# Supplementary Note: Nanobody Substitutions Against a Carboxypeptidase Regulatory-like Domain Protein

The chosen site is a largely nonpolar β-strand surface interrupted by acidic side chains. A binder must cover the greasy area with side chains of matching character while still offering the acids a suitable partner. The target is a carboxypeptidase regulatory-like domain-containing protein from a Methylobacteriaceae bacterium; the sequence shown may be one domain of it. Every structure and every effect on binding described here was computed by a structure prediction model, and none was measured.

Target sequence: MSNLNAGKIALAVAAAATMFASLNAPAKAQNLPLVGVWTESVHDAQGKPFAVIVDEFRADGMIHVRMMVTNGITDYVGRYEVASASTITVRFDDYGPKQNCVAVCLPIPPVVPMGVVQTMNVQFPNDYTMVINGEEFHRQM

Starting nanobody: QVQLVESGGALVQPGGSLRLSCAASGFTLNVYLARWYRQAPGKEREWVAGMHYEDDSTSYEDSVKGRFTISRDDARNTVYLQMNSLKPEDTAVYYCNVFFWRSYWGQGTQVTVSS

In silico complex, binder last:
């Protein structure tokens, strides 16, 4: 388990031109205010900071999640779609780092399932707060 | 499909013990936090116990300290809540929660402590 502690990321950003091929997307009742950068500071039961999660939702349908925990930083990239007034779908297609190379290279498996469409519940109690699957994120200025 | 399923809830007498299980499917429990919550009828869901996967440190709500123990079994992809010295006020639906990039919740398992 200790082989999951550190590494490097590979950043890949797909061009937005391919989203015009998806003509069957249903109209949503209202635009969800997802676009932007959102941060969750995760605390343990004693109130001590444990992790920071940064979500970037881009207007072109890309999502980037950075997970910053005590033993390292991992980045996940993929795509999202608004599925209803209260749900989105997310599929992660790449992540990094994939290995930790000190003396030898040991693989770092993803924590998040790759290539799997996941449906997430979303709520926006106000303009600067997003709740996604029960986790509260704040809009980063 | 990412899923958590709780089991082990039952009707027990005061002073009894139960072990709840939370089995993950569709992903490996290589998470940051595993937590147990409970919700009694007419009350809000409350945190009961938590475990950090990095160092296996645990924490508990005051009313369950010394009676409840959270643990994990990586080979079974499962988180446990051992509940000892059960009291009627422990009666609730117990929910498993794990956090890695988001929270994931199980459907809950009913624990009833009654004579």
């Amino acid at each position: 388990m200790s082989n999951l502690n550190a590494g490097k990321i590979a950043l890949a950003v797909a061009a937005a031109a391919t989203m015009f091929a998806s003509l069957n997307a249903p109209a949503k009742a209202q635009n969800l205010p997802l676009v932007g950068v959102w941060t969750e500071s995760v605390h343990d039961a004693q109130g001590k900071p444990f992790a920071v999660i940064v979500d970037e939702f881009r207007a072109d349908g890309m999502i980037h999640v950075r997970m910053m925990v005590t033993n390292g930083i991992t980045d996940y990239v993929g795509r999202y779609e608004v599925a209803s007034a209260s749900t989105i779908t997310v599929r992660f297609d790449d992540y990094g780092p994939k290995q930790n190379c000190v003396a030898v290279c040991l693989p770092i498996p993803p924590v998040v399932p790759m290539g799997v469409v996941q449906t997430m519940n979303v709520q926006f109690p106000n303009d600067y707060t997003m709740v996604i699957n029960g986790e509260e994120f704040h809009r980063q200025m | 499909q990412v899923q958590l399923v709780e089991s082990g809830g039952a009707l027990v007498q005061p002073g009894g013990s139960l072990r709840l299980s939370c089995a993950a499917s569709g992903f490996t429990l290589n998470v940051y936090l595993a937590r147990w919550y409970r919700q009694a009828p007419g009350k809000e869901r409350e945190w009961v116990a938590g475990m950090h996967y990095e160092d296996d440190s645990t924490s508990y709500e005051d009313s369950v300290k010394g009676r409840f123990t959270i643990s994990r079994d990586d080979a079974r992809n499962t988180v446990y809540l051992q509940m000892n010295s059960l009291k009627p006020e422990d009666t609730a639906v117990y929910y498993c929660n794990v956090f890695f990039w988001r929270s994931y919740w199980g459907q809950g398992t009913q624990v009833t402590v009654s004579s």

Residues are numbered sequentially along each chain, not by an antibody scheme. On the target, Phe50, Ile53, Val65, Met67, Val69, Phe92 and Met120 form much of the nonpolar strand surface, with Glu40, Asp55 and Glu135 among them and a Pro109–Pro113 loop alongside. In the starting model, Trp101 of the binder's CDR3 covered the center. The starting nanobody was the first parent.

## Trial 1: Asn30Glu and Phe100Asp

Carrying Asn30Glu (CDR1) and Phe100Asp (CDR3), the binder was probably much weaker than the parent, which was retained. In the parent, Phe100 packed against target Val111, which Asn30 only grazed. The variant could not be placed reliably, so no new contacts can be read. Two added negative charges near a nonpolar valine were probably unfavorable.

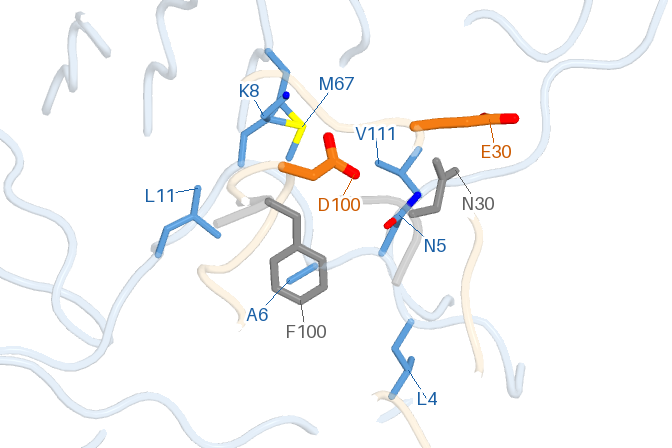
Asn30Glu and Phe100Asp near target Met67 and Val111, with old side chains gray, new ones orange and target residues blue. These views use one predicted model apiece and draw its polar contacts as dashes; the text counts only contacts that most of the models share.

## Trial 2: Phe27Leu, Phe99Tyr and Tyr104Val

The predicted verdict on Phe27Leu (CDR1), Phe99Tyr and Tyr104Val (both CDR3) was reduced binding, and the parent stayed. Tyr99 kept Phe99's packing on target Val42, Ile53 and Glu135 and added a hydrogen bond to Glu40. Leu27 lost a slight contact with Pro113, and Arg102 of the binder lost its salt bridge with target Asp55. Val104 also lost Tyr104's hydrogen bond to target Gln118, a likely cost because valine's side chain cannot form one.

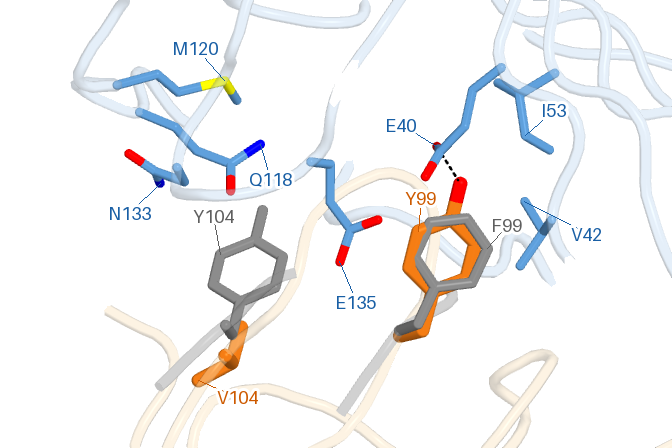
Phe99Tyr and Tyr104Val near target Glu40, Val42, Ile53 and Gln118.

## Trial 3: Phe99Ala and Trp101Tyr

Incorporating Phe99Ala and Trp101Tyr, both in CDR3, was expected to reduce affinity greatly, so the parent was unchanged. Phe99 had packed on target Val42, Ile53 and Glu135, while Trp101 had covered Val65, Met67, Val90, Phe92, Val112 and Met120. The model settled on no dependable arrangement for the variant. Alanine was probably too small to replace Phe99's nonpolar cover; the effect of Tyr101 could not be separated.

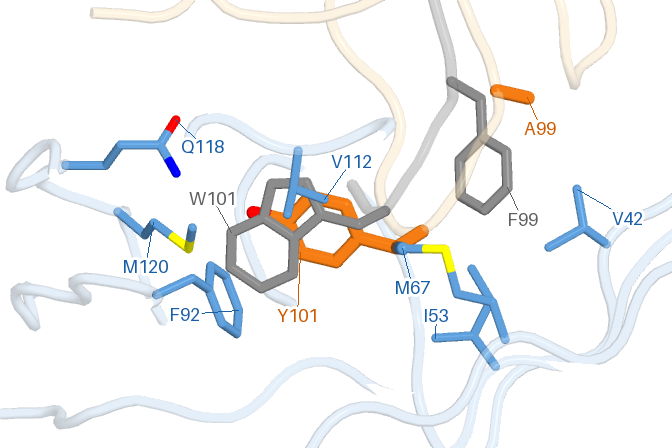
Phe99Ala and Trp101Tyr near target Val42, Ile53, Met67 and Phe92.

## Trial 4: Tyr32Lys, Arg35Phe, Phe99Ile and Tyr104Phe

Grafting Tyr32Lys and Arg35Phe (CDR1) with Phe99Ile and Tyr104Phe (CDR3) onto the parent was predicted to loosen its grip on the target severely. The parent was kept. Tyr32 had packed on target Phe50, Met67 and Val69, Phe99 on Val42, Ile53 and Glu135, and Tyr104 had bonded to Gln118; Arg35 had only brushed Glu135. No trustworthy placement replaced these contacts. Lys32 probably put a charge against a nonpolar patch, although the four changes were not tested apart.

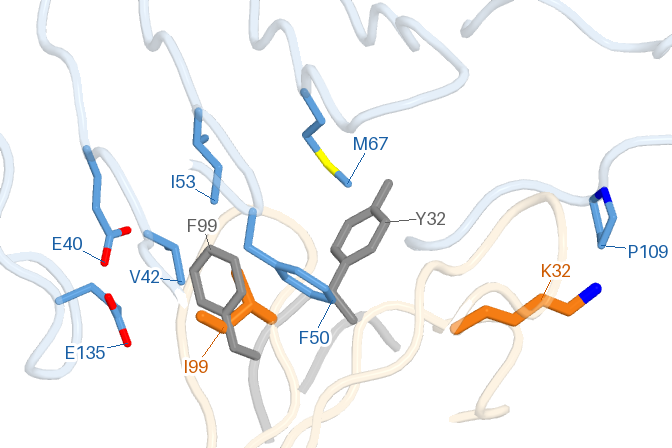
Tyr32Lys and Phe99Ile near target Val42, Phe50, Met67 and Glu135.

## Trial 5: Phe100Met and Trp101Tyr

With Phe100Met and Trp101Tyr in CDR3, the binder's complex with the target was predicted to form more readily, and this variant became the new parent. Met100 packed on target Pro113 instead of Val111. Tyr101 lost Trp101's contact with Val90 but kept those with Val65, Met67, Phe92, Val112 and Met120, and it gained a hydrogen bond to Gln118. Being aromatic, tyrosine could plausibly preserve most of the nonpolar cover, but the pair's gain cannot be assigned to either residue.

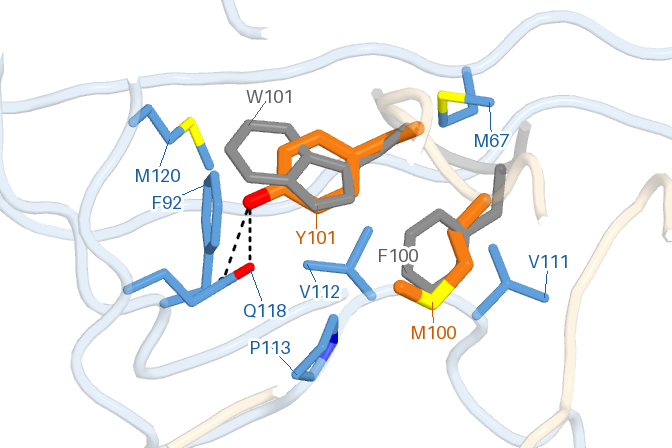
Phe100Met and Trp101Tyr near target Met67, Phe92, Pro113 and Gln118.

## Trial 6: Tyr32Ile, His52Lys, Arg102Tyr and Ser103Val

Carrying Tyr32Ile (CDR1), His52Lys (CDR2), Arg102Tyr and Ser103Val (both CDR3), the binder was probably much weaker than the parent, which was retained. Tyr32 had packed on target Phe50, Met67, Val69 and Val111. His52 had contacted Phe50 and hydrogen-bonded to Asp44, and Ser103 had packed on Glu135. The variant's own position was too uncertain to interpret. Uncharged Tyr102 could not replace Arg102's salt bridge with target Asp55, one probable cost among several.

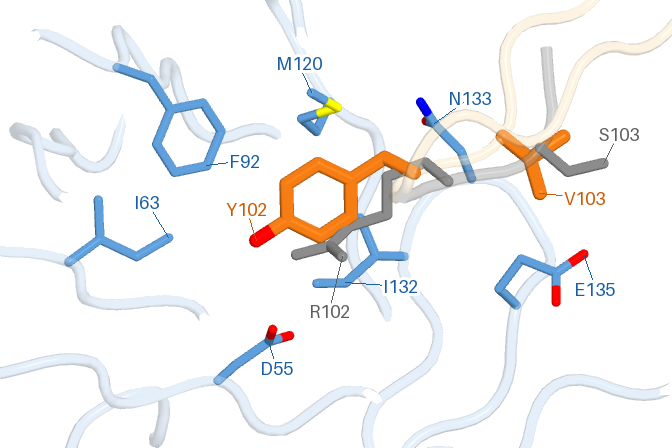
Arg102Tyr and Ser103Val near target Asp55, Met120, Ile132 and Glu135.

## Trial 7: Tyr32Trp, Phe99Met, Tyr101Leu and Ser103Asp

The predicted verdict on Tyr32Trp (CDR1), Phe99Met, Tyr101Leu and Ser103Asp (all CDR3) was strongly reduced binding, and the parent stayed. The parent's Phe99 had packed on target Val42, Phe50, Ile53 and Glu135, and its Tyr101 had combined broad nonpolar contact with a hydrogen bond to Gln118. The variant yielded no interface that could be relied upon. Asp103 probably met repulsion from target Glu135, where Ser103 had packed, but the other changes may have contributed.

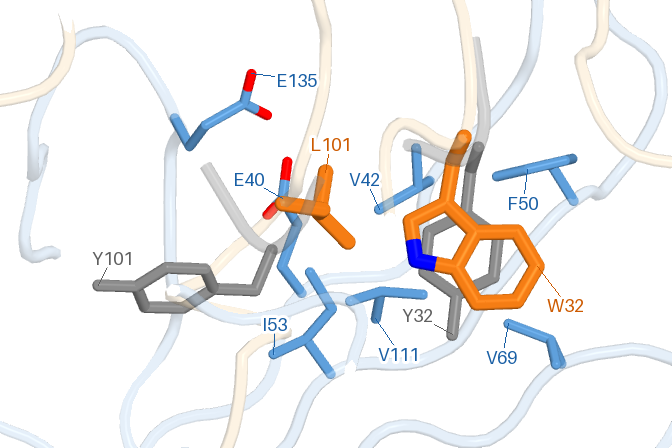
Tyr32Trp and Tyr101Leu near target Phe50, Ile53, Val69 and Val111, with the variant laid onto the earlier design's pose.

## Trial 8: Glu54Pro and Ser59Arg

Incorporating Glu54Pro and Ser59Arg, both in CDR2, was expected to reduce affinity, so the parent was unchanged. Arg59 formed a salt bridge with target Asp44 and packed on Gln46, to which Ser59 had hydrogen-bonded. Pro54 lost a glancing contact with Asn71, and the binder's His52 lost its hydrogen bond to Asp44. The new charge pair looked favorable by itself, so these contacts do not fully explain the decline.

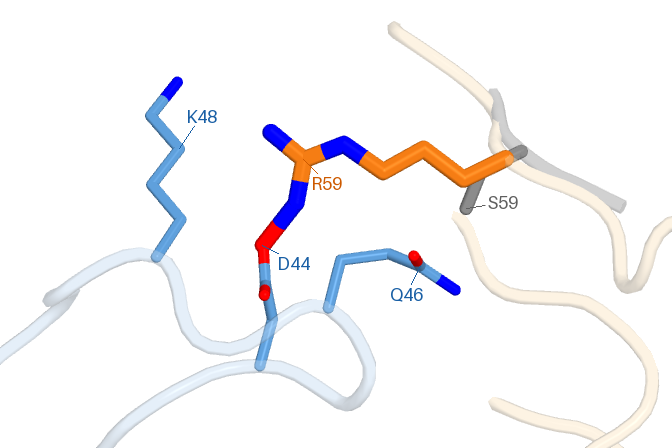
Ser59Arg near target Asp44, Gln46 and Lys48.

## Trial 9: Asn30Asp, Arg102Lys and Ser103Gly

Grafting Asn30Asp (CDR1), Arg102Lys and Ser103Gly (both CDR3) onto the parent was predicted to loosen its grip on the target severely. The parent was kept. Asn30 had hydrogen-bonded to the backbone of target Pro110. Arg102 had paired with Asp55 and packed on Met120, Ile132 and Phe137, while Ser103 had packed on Glu135. The variant's binding position remained unresolved. Lys102 preserved the positive charge, so loss of charge there cannot be the explanation, and the contacts single out no cause.

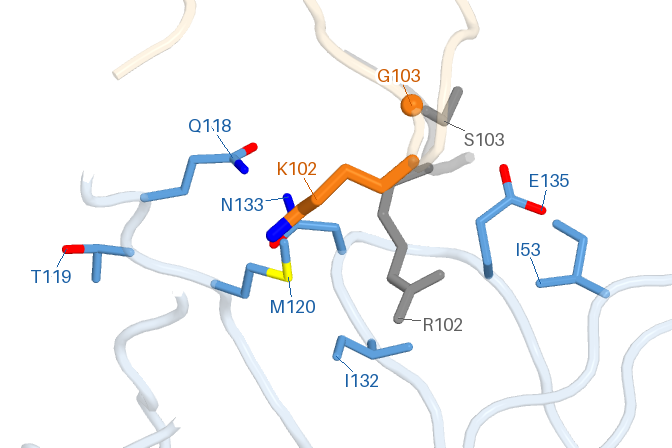
Arg102Lys and Ser103Gly near target Met120, Ile132, Asn133 and Glu135, with the variant laid onto the earlier design's pose.

## Trial 10: Leu33Asn, Phe99Trp, Tyr101Phe and Arg102Gly

With Leu33Asn (CDR1), Phe99Trp, Tyr101Phe and Arg102Gly (all CDR3), the binder's complex with the target was predicted to form far less readily, and the parent was retained. Leu33 had packed on target Phe50, and Phe99 and Tyr101 had covered much of the strand surface. No convincing pose emerged to show what the new side chains did. Gly102 removed the partner of target Asp55, which was probably harmful, but the four changes remained entangled.

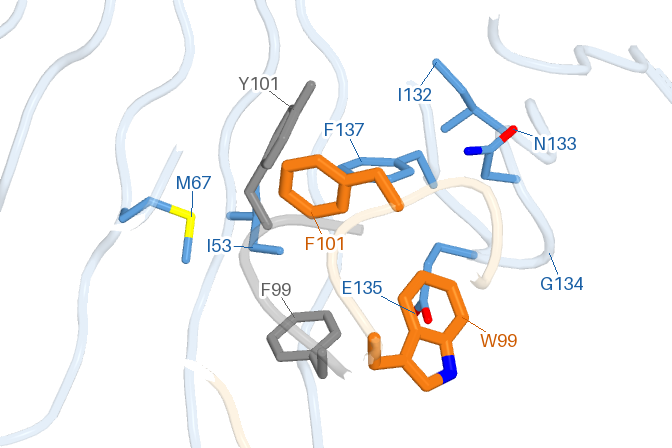
Phe99Trp and Tyr101Phe near target Ile53, Met67, Ile132 and Glu135, with the variant laid onto the earlier design's pose.

## Trial 11: Leu29Gly, Tyr32Phe, Phe99Arg and Tyr101Trp

Carrying Leu29Gly and Tyr32Phe (CDR1) with Phe99Arg and Tyr101Trp (CDR3), the binder was probably stronger than the parent, and it became the new parent. Phe32 kept the packing on target Phe50, Met67 and Val69. Trp101 lost the hydrogen bond to Gln118 but gained contact with Pro113. Arg99 gave up packing on Phe50, Ile53 and Glu135 for a salt bridge with Glu40, and the binder's Arg35 paired with Glu135. These opposite-charge pairs plausibly helped, although no single substitution was isolated.

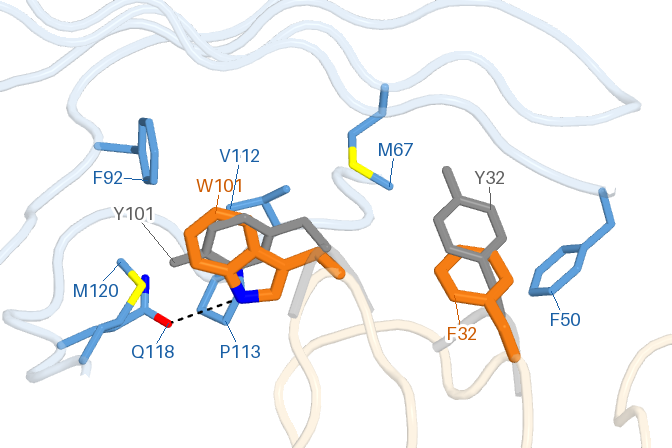
Tyr32Phe and Tyr101Trp near target Phe50, Met67, Phe92 and Pro113.

## Trial 12: Ser59Arg and Arg99Gly

The predicted verdict on Ser59Arg (CDR2) and Arg99Gly (CDR3) was reduced binding, and the parent stayed. The binder adopted a different pose. Arg59 packed on target Asp44 and Phe50, formed a salt bridge with Asp44, and hydrogen-bonded to Thr70 and the backbone of Pro49. Gly99, however, made no lasting contact, whereas Arg99 had paired with Glu40. Losing that charge pair probably outweighed the gains, though the altered pose blurs the comparison.

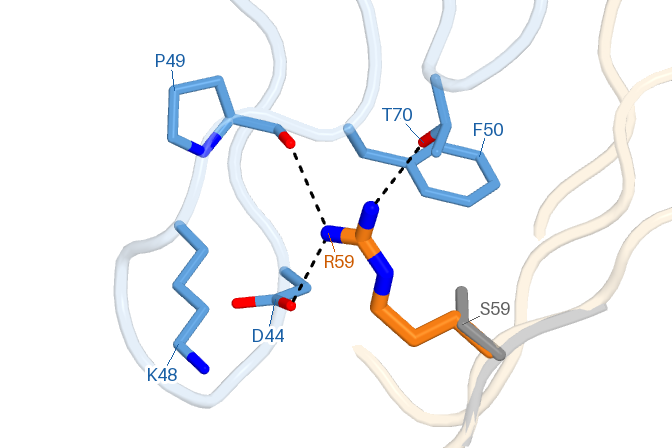
Ser59Arg near target Asp44, Pro49, Phe50 and Thr70, with the old binder laid onto the new pose.

## Trial 13: Thr28Tyr, Gly29Val, Asn30Met and Arg102Tyr

Incorporating Thr28Tyr, Gly29Val and Asn30Met (all CDR1) with Arg102Tyr (CDR3) was expected to reduce affinity, so the parent was unchanged. Met30 packed on target Pro109 and Val111, but Tyr28 lost a slight contact with Pro113, and Val29 only skimmed Pro110. Tyr102 packed on Met120, Asn133 and Glu135 without Arg102's salt bridge to Asp55. The pose shifted, and the binder's Arg35 also lost its pairing with Glu135. Fewer charge pairs with the target's acids probably contributed.

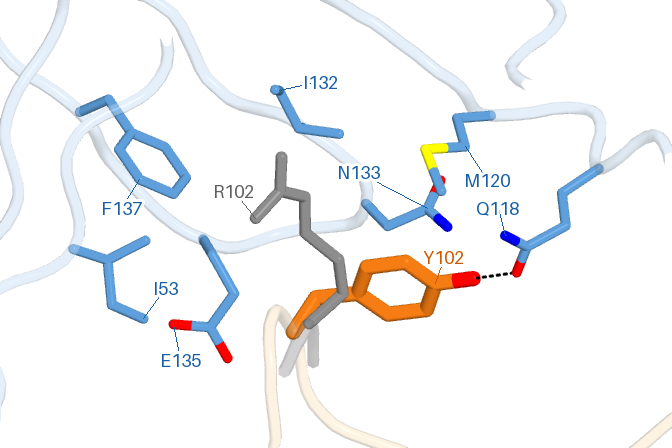
Arg102Tyr near target Met120, Ile132, Asn133 and Glu135.

## Trial 14: His52Asn, Ser57Tyr and Met100Gln

Grafting His52Asn and Ser57Tyr (CDR2) with Met100Gln (CDR3) onto the parent was predicted to improve its grip on the target, and the variant became the new parent. Asn52 kept His52's packing on target Phe50 and added Val69. Tyr57 packed on Phe50, where Ser57 had made no steady contact, and Gln100 reached Val111. The pose shifted, costing Arg99 its packing on Val42. Aromatic Tyr57 plausibly improved cover of Phe50, but the three effects were not separated.

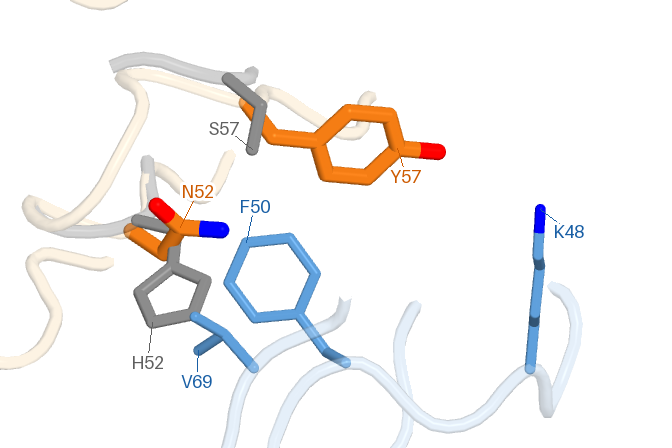
His52Asn and Ser57Tyr near target Lys48, Phe50 and Val69, with the old binder laid onto the new pose.

## Trial 15: Asp55Ser and Trp101Tyr

With Asp55Ser (CDR2) and Trp101Tyr (CDR3), the binder's complex with the target was predicted to form about as readily, and the parent was retained. Ser55 hydrogen-bonded to the backbone of target Thr70, whereas the binder's Asp55 had bonded to Asn71. Tyr101 kept the hydrogen bond to the target's Asp55 and the packing on Val65 and Met120. It lost Ile63, Val90, Phe92 and Ile132 but gained Ile53, Val112 and Phe137. Each change probably exchanged like for like: one polar contact for another, and one aromatic ring for another.

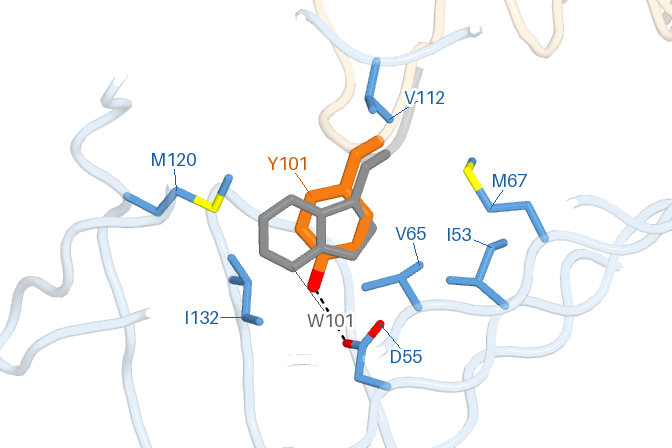
Trp101Tyr near target Ile53, Asp55, Val65 and Met120.

## The best design

The best design overall was the variant from trial 14, predicted to bind much more strongly than the starting nanobody.

Final nanobody: QVQLVESGGALVQPGGSLRLSCAASGFTGNVFLARWYRQAPGKEREWVAGMNYEDDYTSYEDSVKGRFTISRDDARNTVYLQMNSLKPEDTAVYYCNVRQWRSYWGQGTQVTVSS

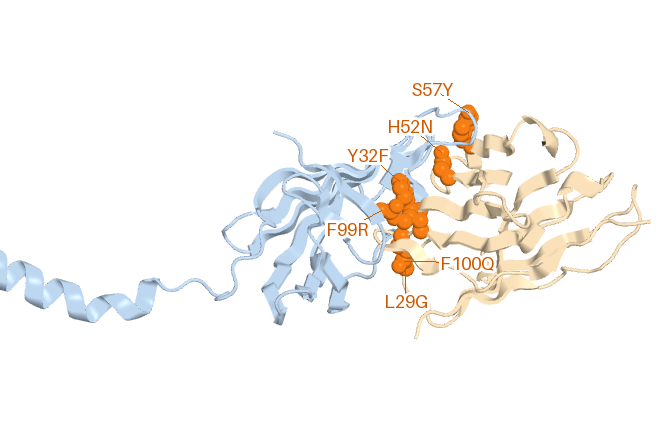
The whole final complex, with the target pale blue, the binder pale orange and the side chains that differ from the start shown as orange spheres.

## What this target wants from a binder

The predictions favor a large aromatic side chain at binder position 101, over the target's central nonpolar strands. Tryptophan and tyrosine both appeared in successful designs; leucine and phenylalanine appeared only in failed combinations, so their own effects remain unknown. Phe32 suits the neighboring patch around Met67 and Val69, and Tyr57 with Asn52 covers Phe50.

The acids call for complementary partners. Arg99 pairs with Glu40 and Glu135 in the final model, and every other replacement tried for Phe99, whether small, nonpolar or aromatic, came in a weakened combination. Arg102 is best retained: lysine, tyrosine and glycine all accompanied losses, although its salt bridge with the target's Asp55 is absent from the final model. Ser103 also merits keeping, since valine, aspartate and glycine fared poorly in combination.

Near Val111, uncharged Gln100 was accepted, whereas aspartate accompanied a large loss. Asn30 is a cautious choice there too, because glutamate, aspartate and methionine all came with declines. Arg59 is best avoided: it twice accompanied weaker predicted binding despite pairing with Asp44. Most of these lessons rest on grouped substitutions, so they are preferences to test singly, not settled rules.